Q: Which surface of the target, a DUF6036 family nucleotidyltransferase from Acinetobacter, does this 91-residue minibinder cover?

The target sequence: MAIYSHSPITLAIFKLFQELEDYIAKNNQNLPHGAIKAYIFGGCAFHIHTNARGSNDIDAEIQAIQQLKKQDILLFLENNDIEYLDHNNLETNLEFDRSFNTSLASVDPDYVERAIPLVSNRIVEVYLVSGLDLAISKLARLSDRDIEDSK

The starting binder: DEESASEFLLEIFEDERDDFYEIVEIFKRIENREEKEEILRILKAAAKIFERLMDDDDEDEEDGEFEKWRRRMRERFLKIAIAVAEELLKN

Modelled complex:
Amino acid sequence: MAIYSHSPITLAIFKLFQELEDYIAKNNQNLPHGAIKAYIFGGCAFHIHTNARGSNDIDAEIQAIQQLKKQDILLFLENNDIEYLDHNNLETNLEFDRSFNTSLASVDPDYVERAIPLVSNRIVEVYLVSGLDLAISKLARLSDRDIEDSK
Amino acid sequence: DEESASEFLLEIFEDERDDFYEIVEIFKRIENREEKEEILRILKAAAKIFERLMDDDDEDEEDGEFEKWRRRMRERFLKIAIAVAEELLKN
Repeated sequence: MAIYSHSPITLAIFKLFQELEDYIAKNNQNLPHGAIKAYIFGGCAFHIHTNARGSNDIDAEIQAIQQLKKQDILLFLENNDIEYLDHNNLETNLEFDRSFNTSLASVDPDYVERAIPLVSNRIVEVYLVSGLDLAISKLARLSDRDIEDSK
Repeated sequence: DEESASEFLLEIFEDERDDFYEIVEIFKRIENREEKEEILRILKAAAKIFERLMDDDDEDEEDGEFEKWRRRMRERFLKIAIAVAEELLKN
């Protein structure tokens, strides 16, 4: 199964997480590889799998070692938009969606084992969730929205 | 503003359609039959949940037409996705 890891959106995602790594490395010493792992879901994951249009919102599950405060990581990502040029040479922004990390963390923990590595052997690693887990996450979000609406 | 209301409903319809379109597109690209069958099982489970929600809507006269329309639309898209997934599994 081919993935589209060189598109403008994908490169912008990598830039965001490189900036996170630079920030974390300045404020911490002796961090192992994989101290932070980002698992990409949502419209960005759909784009990387299919080369279809992307999303300007990054939906990602963030996992971090106990030495690091996840809330500080989420705040950094939320406040550090990445500007890039899309396929039509139009300026746009890629934004991190913090709310995703609170809604999907418990749906299926096995997604980690099926994930496809995009950036490896660094303090901040980036993974693409499998097609199966992407489909599951979309269905889980539909169910949650309907449960909230019915209350 | 009738024009603005029509544009809003169209955007909601397209967003819901696109979510289900994306599920079907991912389903097509999955090579493992066991994983495809798992997605189909989840689609069917979701459809049963929405059938119960539609039955409850009939008992609540104060629910807005928009909420009833949205639930009906989601049920329709789920049924379409299931039919497409079943056809794709025949091959």

A: It covers a mostly helical patch. Target residues F46, L132, A135, I136, L139 and L142 form a hydrophobic surface, bordered by the charged K138, R145 and D146. The binder's first two helices lie across it, and the third approaches the charged edge. All structures and outcomes here are predicted by a model, and none is measured.

Q: The first candidate carries E16D, in helix 1. How does it fare?

A: It ranks lower than the starting design, which remains the current lead. Binder E16 only grazes target L142 and R145, and the shorter aspartate keeps no lasting contact, though binder E31 now meets target M1. The charge is unchanged, so reach may matter here.

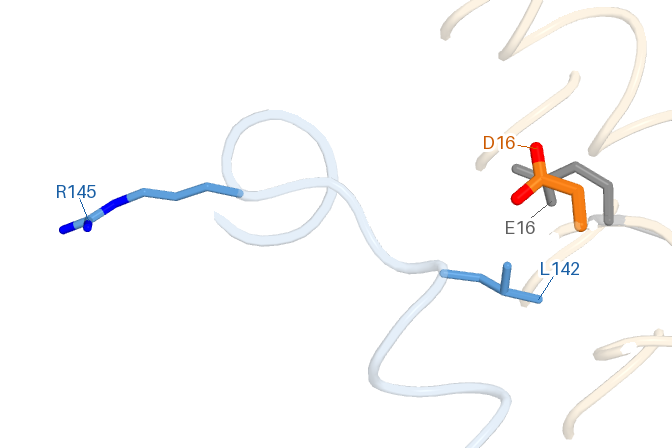
E16D beside target L142 and R145, with the old side chain in gray, the new one in orange and target residues in blue. Only one of the repeated predictions is pictured each time, with dashes for its possible hydrogen bonds; the text follows the consensus of the predictions, so the two can differ.

Q: What does I42T do in helix 2?

A: Predicted affinity falls sharply. Binder I42 rests against target I136 and L139, while the threonine version has no reliable placement on the target. Threonine keeps the branched shape but is smaller and brings a hydroxyl, which probably suits these hydrocarbon neighbors poorly.

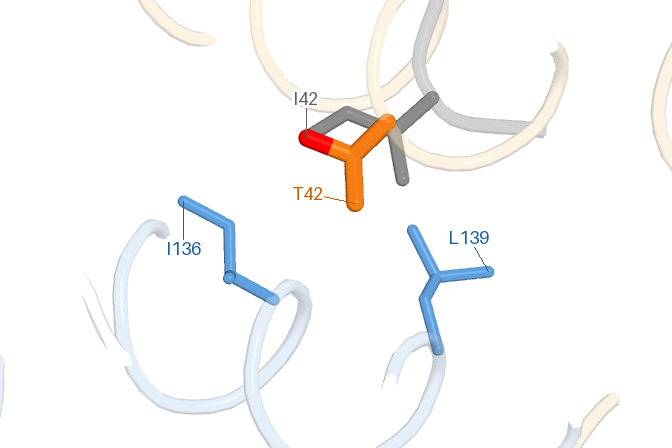
I42T with target I136 and L139.

Q: And E22L, in helix 1?

A: This candidate ranks far lower. Binder E22 lies against target F46 and K138 and forms a salt bridge with that lysine. Leucine could offer nonpolar contact but cannot pair with a charge, which may be why the prediction no longer settles on a binding position.

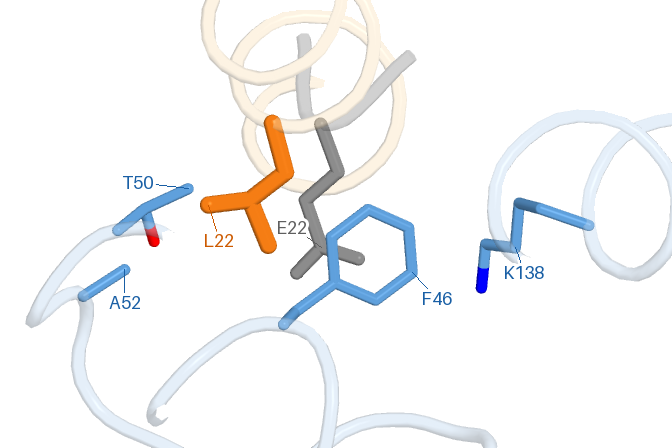
E22L among target F46, T50, A52 and K138.

Q: One turn along, what happens with E25A?

A: The modelled interaction gets much weaker. Binder E25 leans on the ring of target F46, and with alanine the arrangement of the complex becomes uncertain. The glutamate's carbon stem may help cover that ring, although so modest a contact does not fully explain the loss.

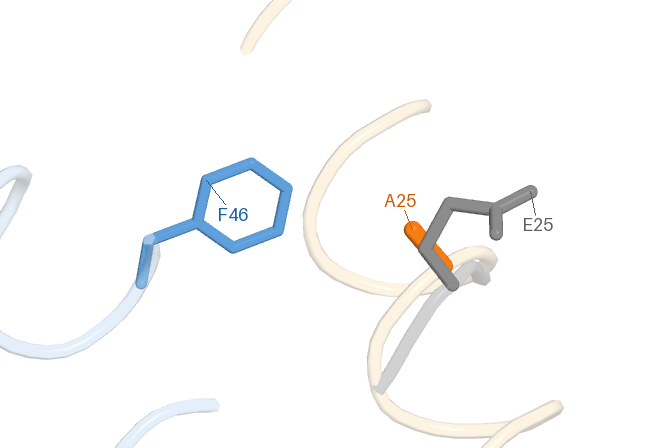
E25A next to target F46.

Q: How does E35L, in helix 2, compare?

A: It is expected to be a much weaker binder. Binder E35 sits against target L132, so leucine might seem a natural partner, yet the variant cannot be placed with confidence. The site may need glutamate's charge or flexibility, but the contacts do not show why.

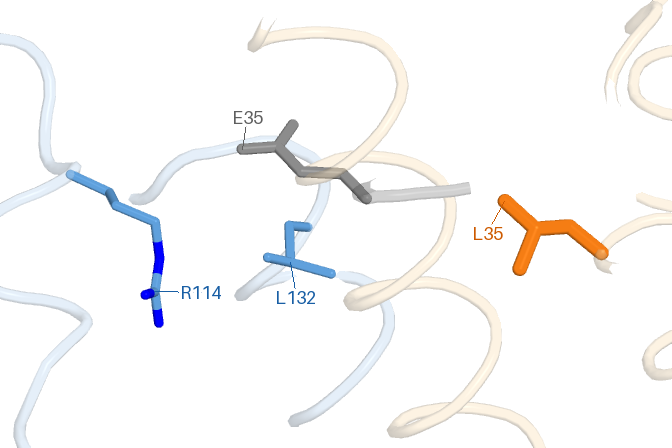
E35L overlaid on the earlier design's pose, with target R114 and L132.

Q: What about R29L, toward the end of helix 1?

A: It ranks about level with the current lead and is not adopted. Binder R29 hydrogen-bonds to the backbone of target A2 and H49 and rests on T50. Leucine gives up those bonds but still touches T50, suggesting that nonpolar contact can be enough here.

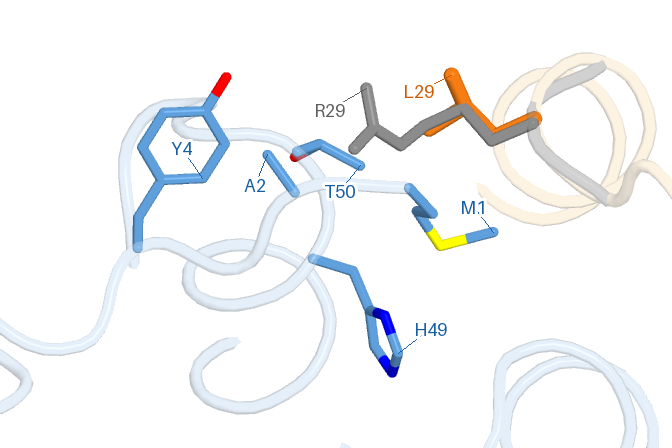
R29L near target M1, A2, Y4, H49 and T50.

Q: In helix 3, what comes of R71A?

A: Predicted affinity rises, and this candidate becomes the current lead. Binder R71 only brushes target D149 and S150, and alanine has no persistent contact. Nearby, binder L53 comes to rest on target D146, while binder R74 shifts its packing from D146 to L142 and keeps its salt bridge to D146. Removing a long, lightly engaged side chain may let its neighbors settle better.

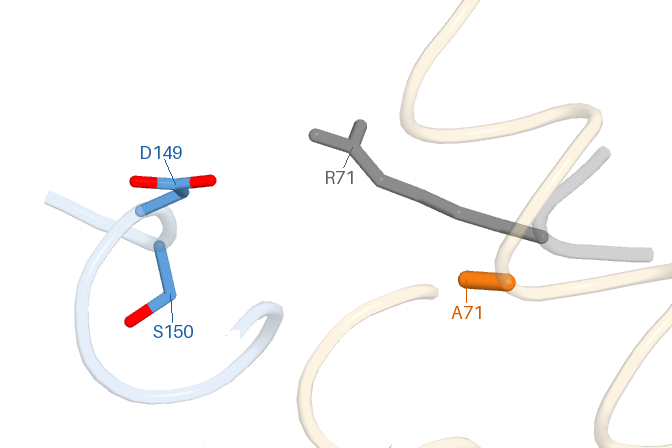
R71A with target D149 and S150.

Q: With R71A carried forward, how does I26Y do in helix 1?

A: It ranks far below the current lead. Binder I26 fits against target F46, G131 and L134, whereas tyrosine leaves no dependable model of the complex. Glycine lets a partner come close to the target's backbone, so a large ring probably lacks room.

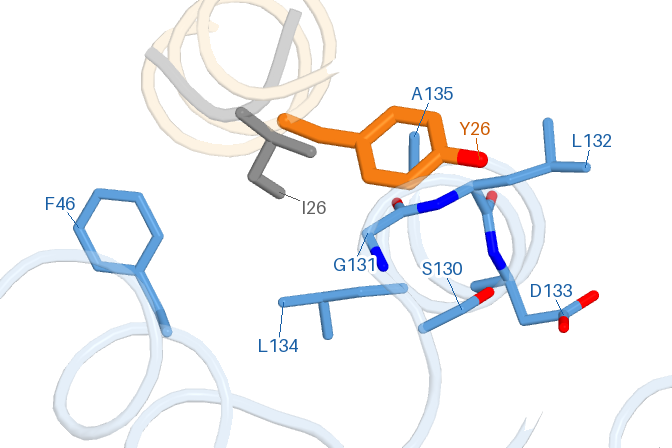
I26Y overlaid on the earlier design's pose, with target F46 and the stretch from S130 to A135.

Q: What is the result of I23K, in the same helix?

A: There is a steep fall in predicted affinity. Binder I23 nestles against target K138 and L139, and the lysine variant finds no convincing position. It would put a positive charge beside a leucine and another lysine, plausibly combining burial of a charge with repulsion.

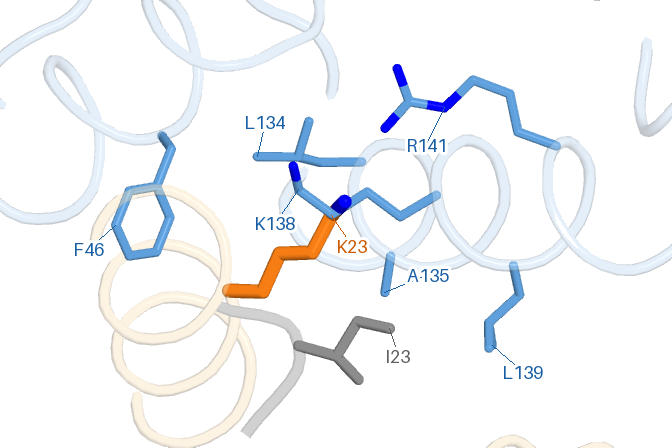
I23K overlaid on the earlier design's pose, with target F46, L134, A135, K138, L139 and R141.

Q: Where does R70M, in helix 3, come out?

A: The modelled interaction is essentially unchanged, so the current lead stays. Binder R70 sits near the similarly charged target R145. Methionine removes that possible repulsion but makes no steady contact, and binder E38 loses touch with target L132. The effects may cancel, or each may be small.

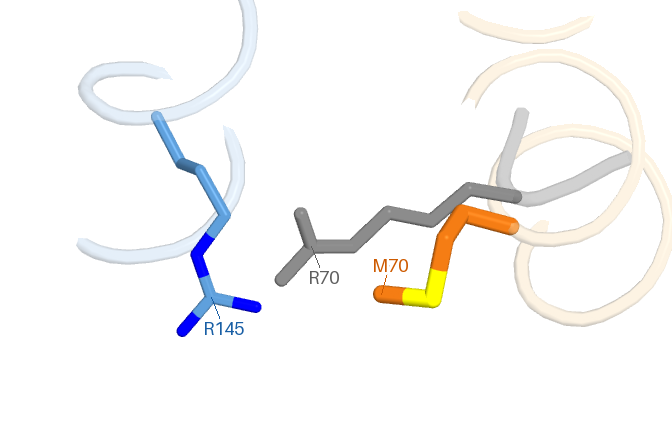
R70M beside target R145.

Q: What does the replacement L43V bring to helix 2?

A: A far lower ranking. Binder L43 presses against target L139, and with valine the binder's position is in doubt. Valine is still hydrophobic, but it is shorter and less comfortable in a helix, so it may leave a gap or disturb the backbone.

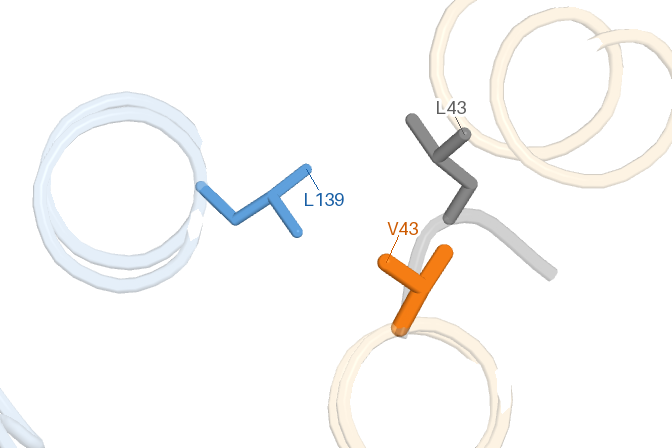
L43V with target L139.

Q: How about E16Q, in helix 1?

A: This candidate is expected to be a weaker binder. Glutamine loses the light contact that binder E16 has with target L142 and R145, and a new salt bridge from binder E22 to target R53 does not compensate. Aspartate keeps the charge and glutamine the length, yet both rank lower, so the position may need the two together.

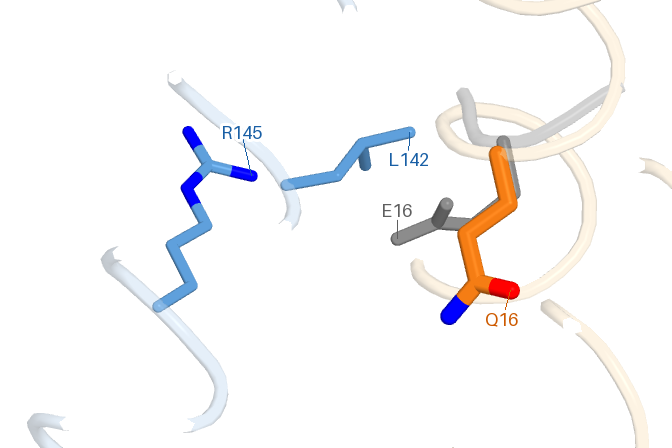
E16Q near target L142 and R145.

Q: And R29A, further along that helix?

A: Predicted affinity falls. In the current lead, binder R29 hydrogen-bonds to the backbone of target A2 and H49 and lies against H49 and T50. Alanine scarcely reaches those two, although binder E31 gains packing and a backbone hydrogen bond with target M1. Since leucine holds level without arginine's bonds, lost bulk is the likelier cause.

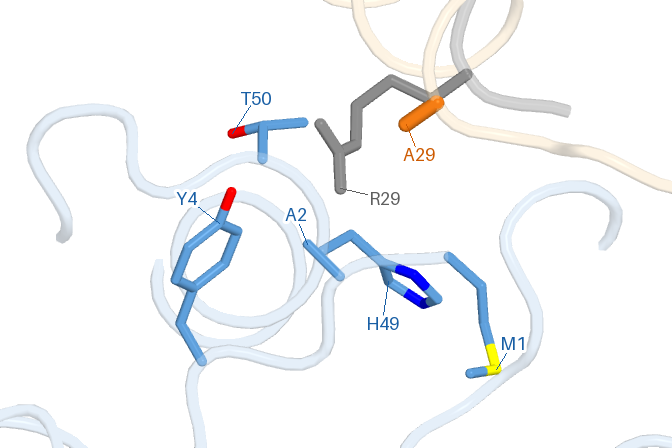
R29A with target M1, A2, Y4, H49 and T50.

Q: What happens with R74G, in helix 3?

A: The modelled interaction gets weaker. Binder R74 lies on target L142 and forms a salt bridge with D146, despite the positive R145 nearby. Glycine keeps none of these contacts, which suggests that arginine's packing and charge pairing outweigh any repulsion.

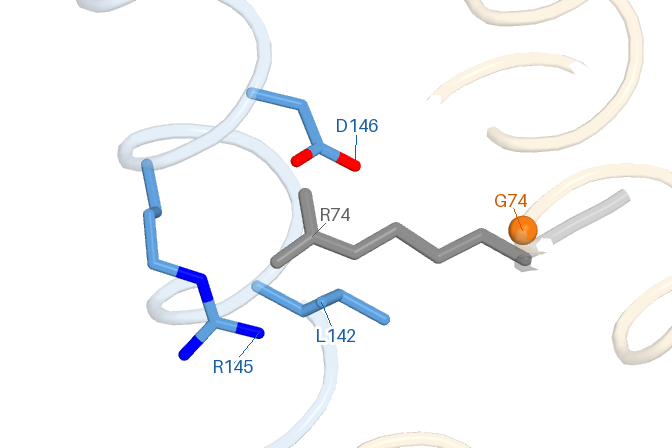
R74G near target L142, R145 and D146.

Q: How does I39Y fare in helix 2?

A: It ranks much lower. Binder I39 is seated against target L132 and A135, and no trustworthy binding arrangement emerges with tyrosine. As at binder position 26, the ring and its hydroxyl probably crowd a site suited to a compact hydrophobic side chain.

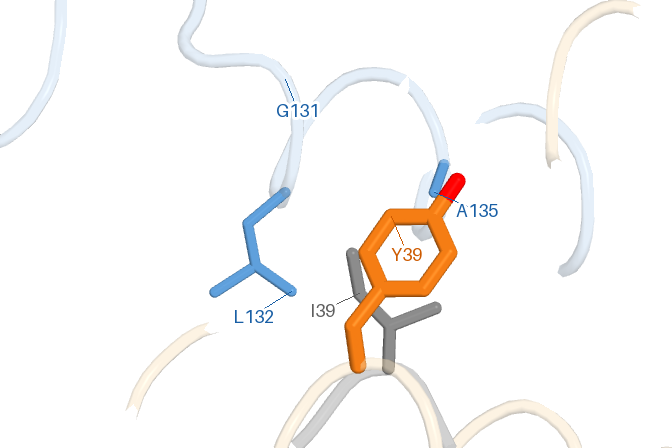
I39Y with target G131, L132 and A135.

Q: What does R74A do in helix 3?

A: Predicted affinity falls a long way. Alanine loses the contact with target L142 and the salt bridge to D146, while binder E67 picks up contact with target D149. This again points to arginine's value, but the contacts do not explain why alanine fares worse than glycine.

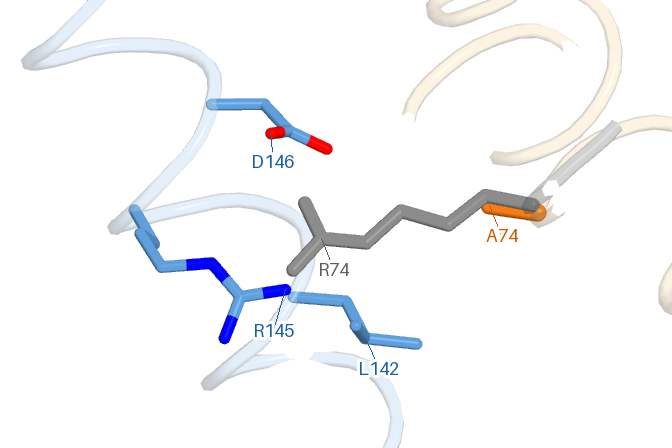
R74A beside target L142, R145 and D146.

Q: What about E35L in helix 2, now combined with R71A?

A: Once more, the modelled interaction gets much weaker. Binder E35 touches target L132 in the current lead, and the leucine variant again lacks a credible placement. The penalty appears with or without R71A, though its cause remains unclear.

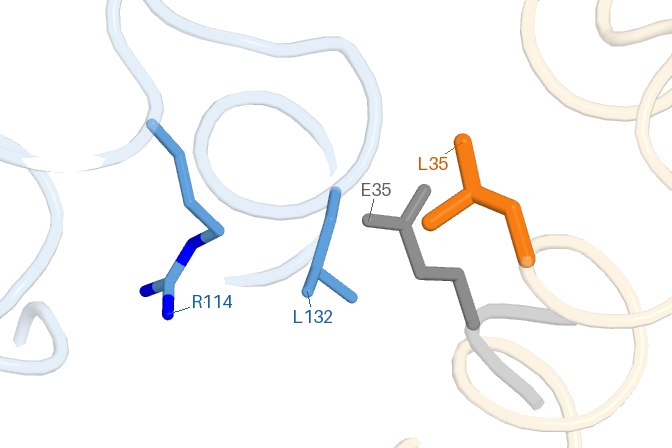
E35L with target R114 and L132.

Q: And how does D19M, in helix 1, turn out?

A: It ranks higher and becomes the current lead. Binder D19 forms a salt bridge with target R141, having paired with R145 in the starting design. Methionine trades that for packing against target K138 and L142, while binder E38 loses contact with target L132. A flexible nonpolar chain covering leucine and the stem of lysine plausibly offers more than a salt bridge whose partner varies.

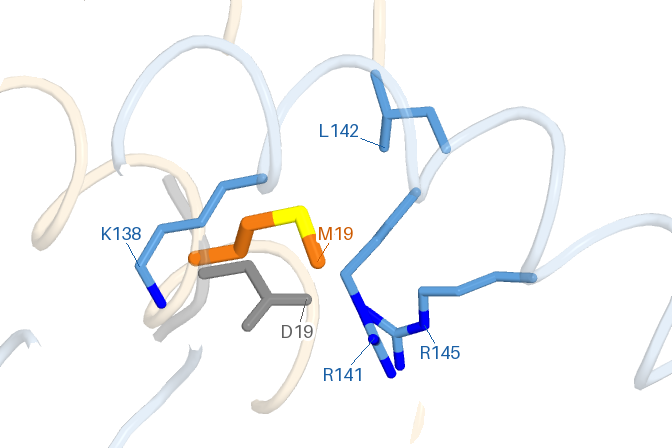
D19M among target K138, R141, L142 and R145.

Q: Which design is best overall?

A: The one carrying R71A and D19M, which ranks far higher than the start and has a confidently predicted interface.

Its sequence: DEESASEFLLEIFEDERDMFYEIVEIFKRIENREEKEEILRILKAAAKIFERLMDDDDEDEEDGEFEKWRARMRERFLKIAIAVAEELLKN

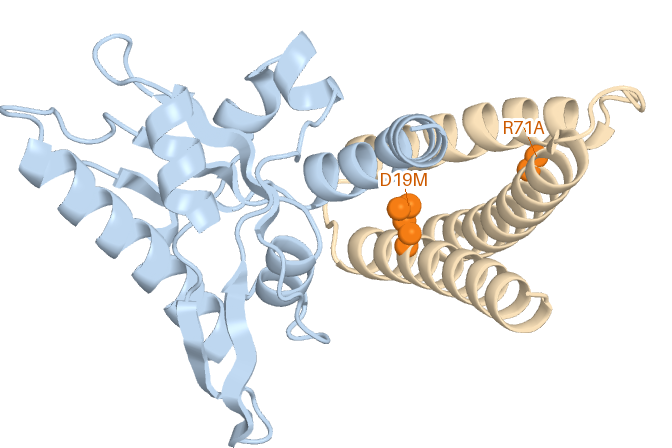
The whole final complex, with the target in pale blue, the binder in pale orange and the side chains that differ from the start as orange spheres.

Q: So what does this target want from a binder?

A: The predictions favor a closely fitted hydrophobic center: binder I23 on target K138 and L139, I26 between target F46 and the helix starting near G131, I39 on target L132 and A135, and I42 and L43 on target L139. Methionine at binder position 19 extends this cover to target L142, which binder F20 and F50 also touch, though those two are untested.

Around that center, they favor binder E22 paired with target K138, and binder R74 paired with target D146 while lying on L142. Glutamate is preferred to the alternatives tried at binder positions 16, 25 and 35. Position 29 appears to need enough bulk to reach target T50, whether arginine or leucine. Position 71 does better with alanine than arginine, and position 70 tolerates methionine, although its arginine pairs with target D146 in the final model.

The predictions argue against tyrosine at binder positions 26 and 39, a positive charge at 23, and the smaller threonine at 42 or valine at 43. They also caution against assuming that a charged residue beside a hydrophobic patch should become nonpolar: that helps at binder position 19, but lowers predicted affinity sharply at 22, 25 and 35.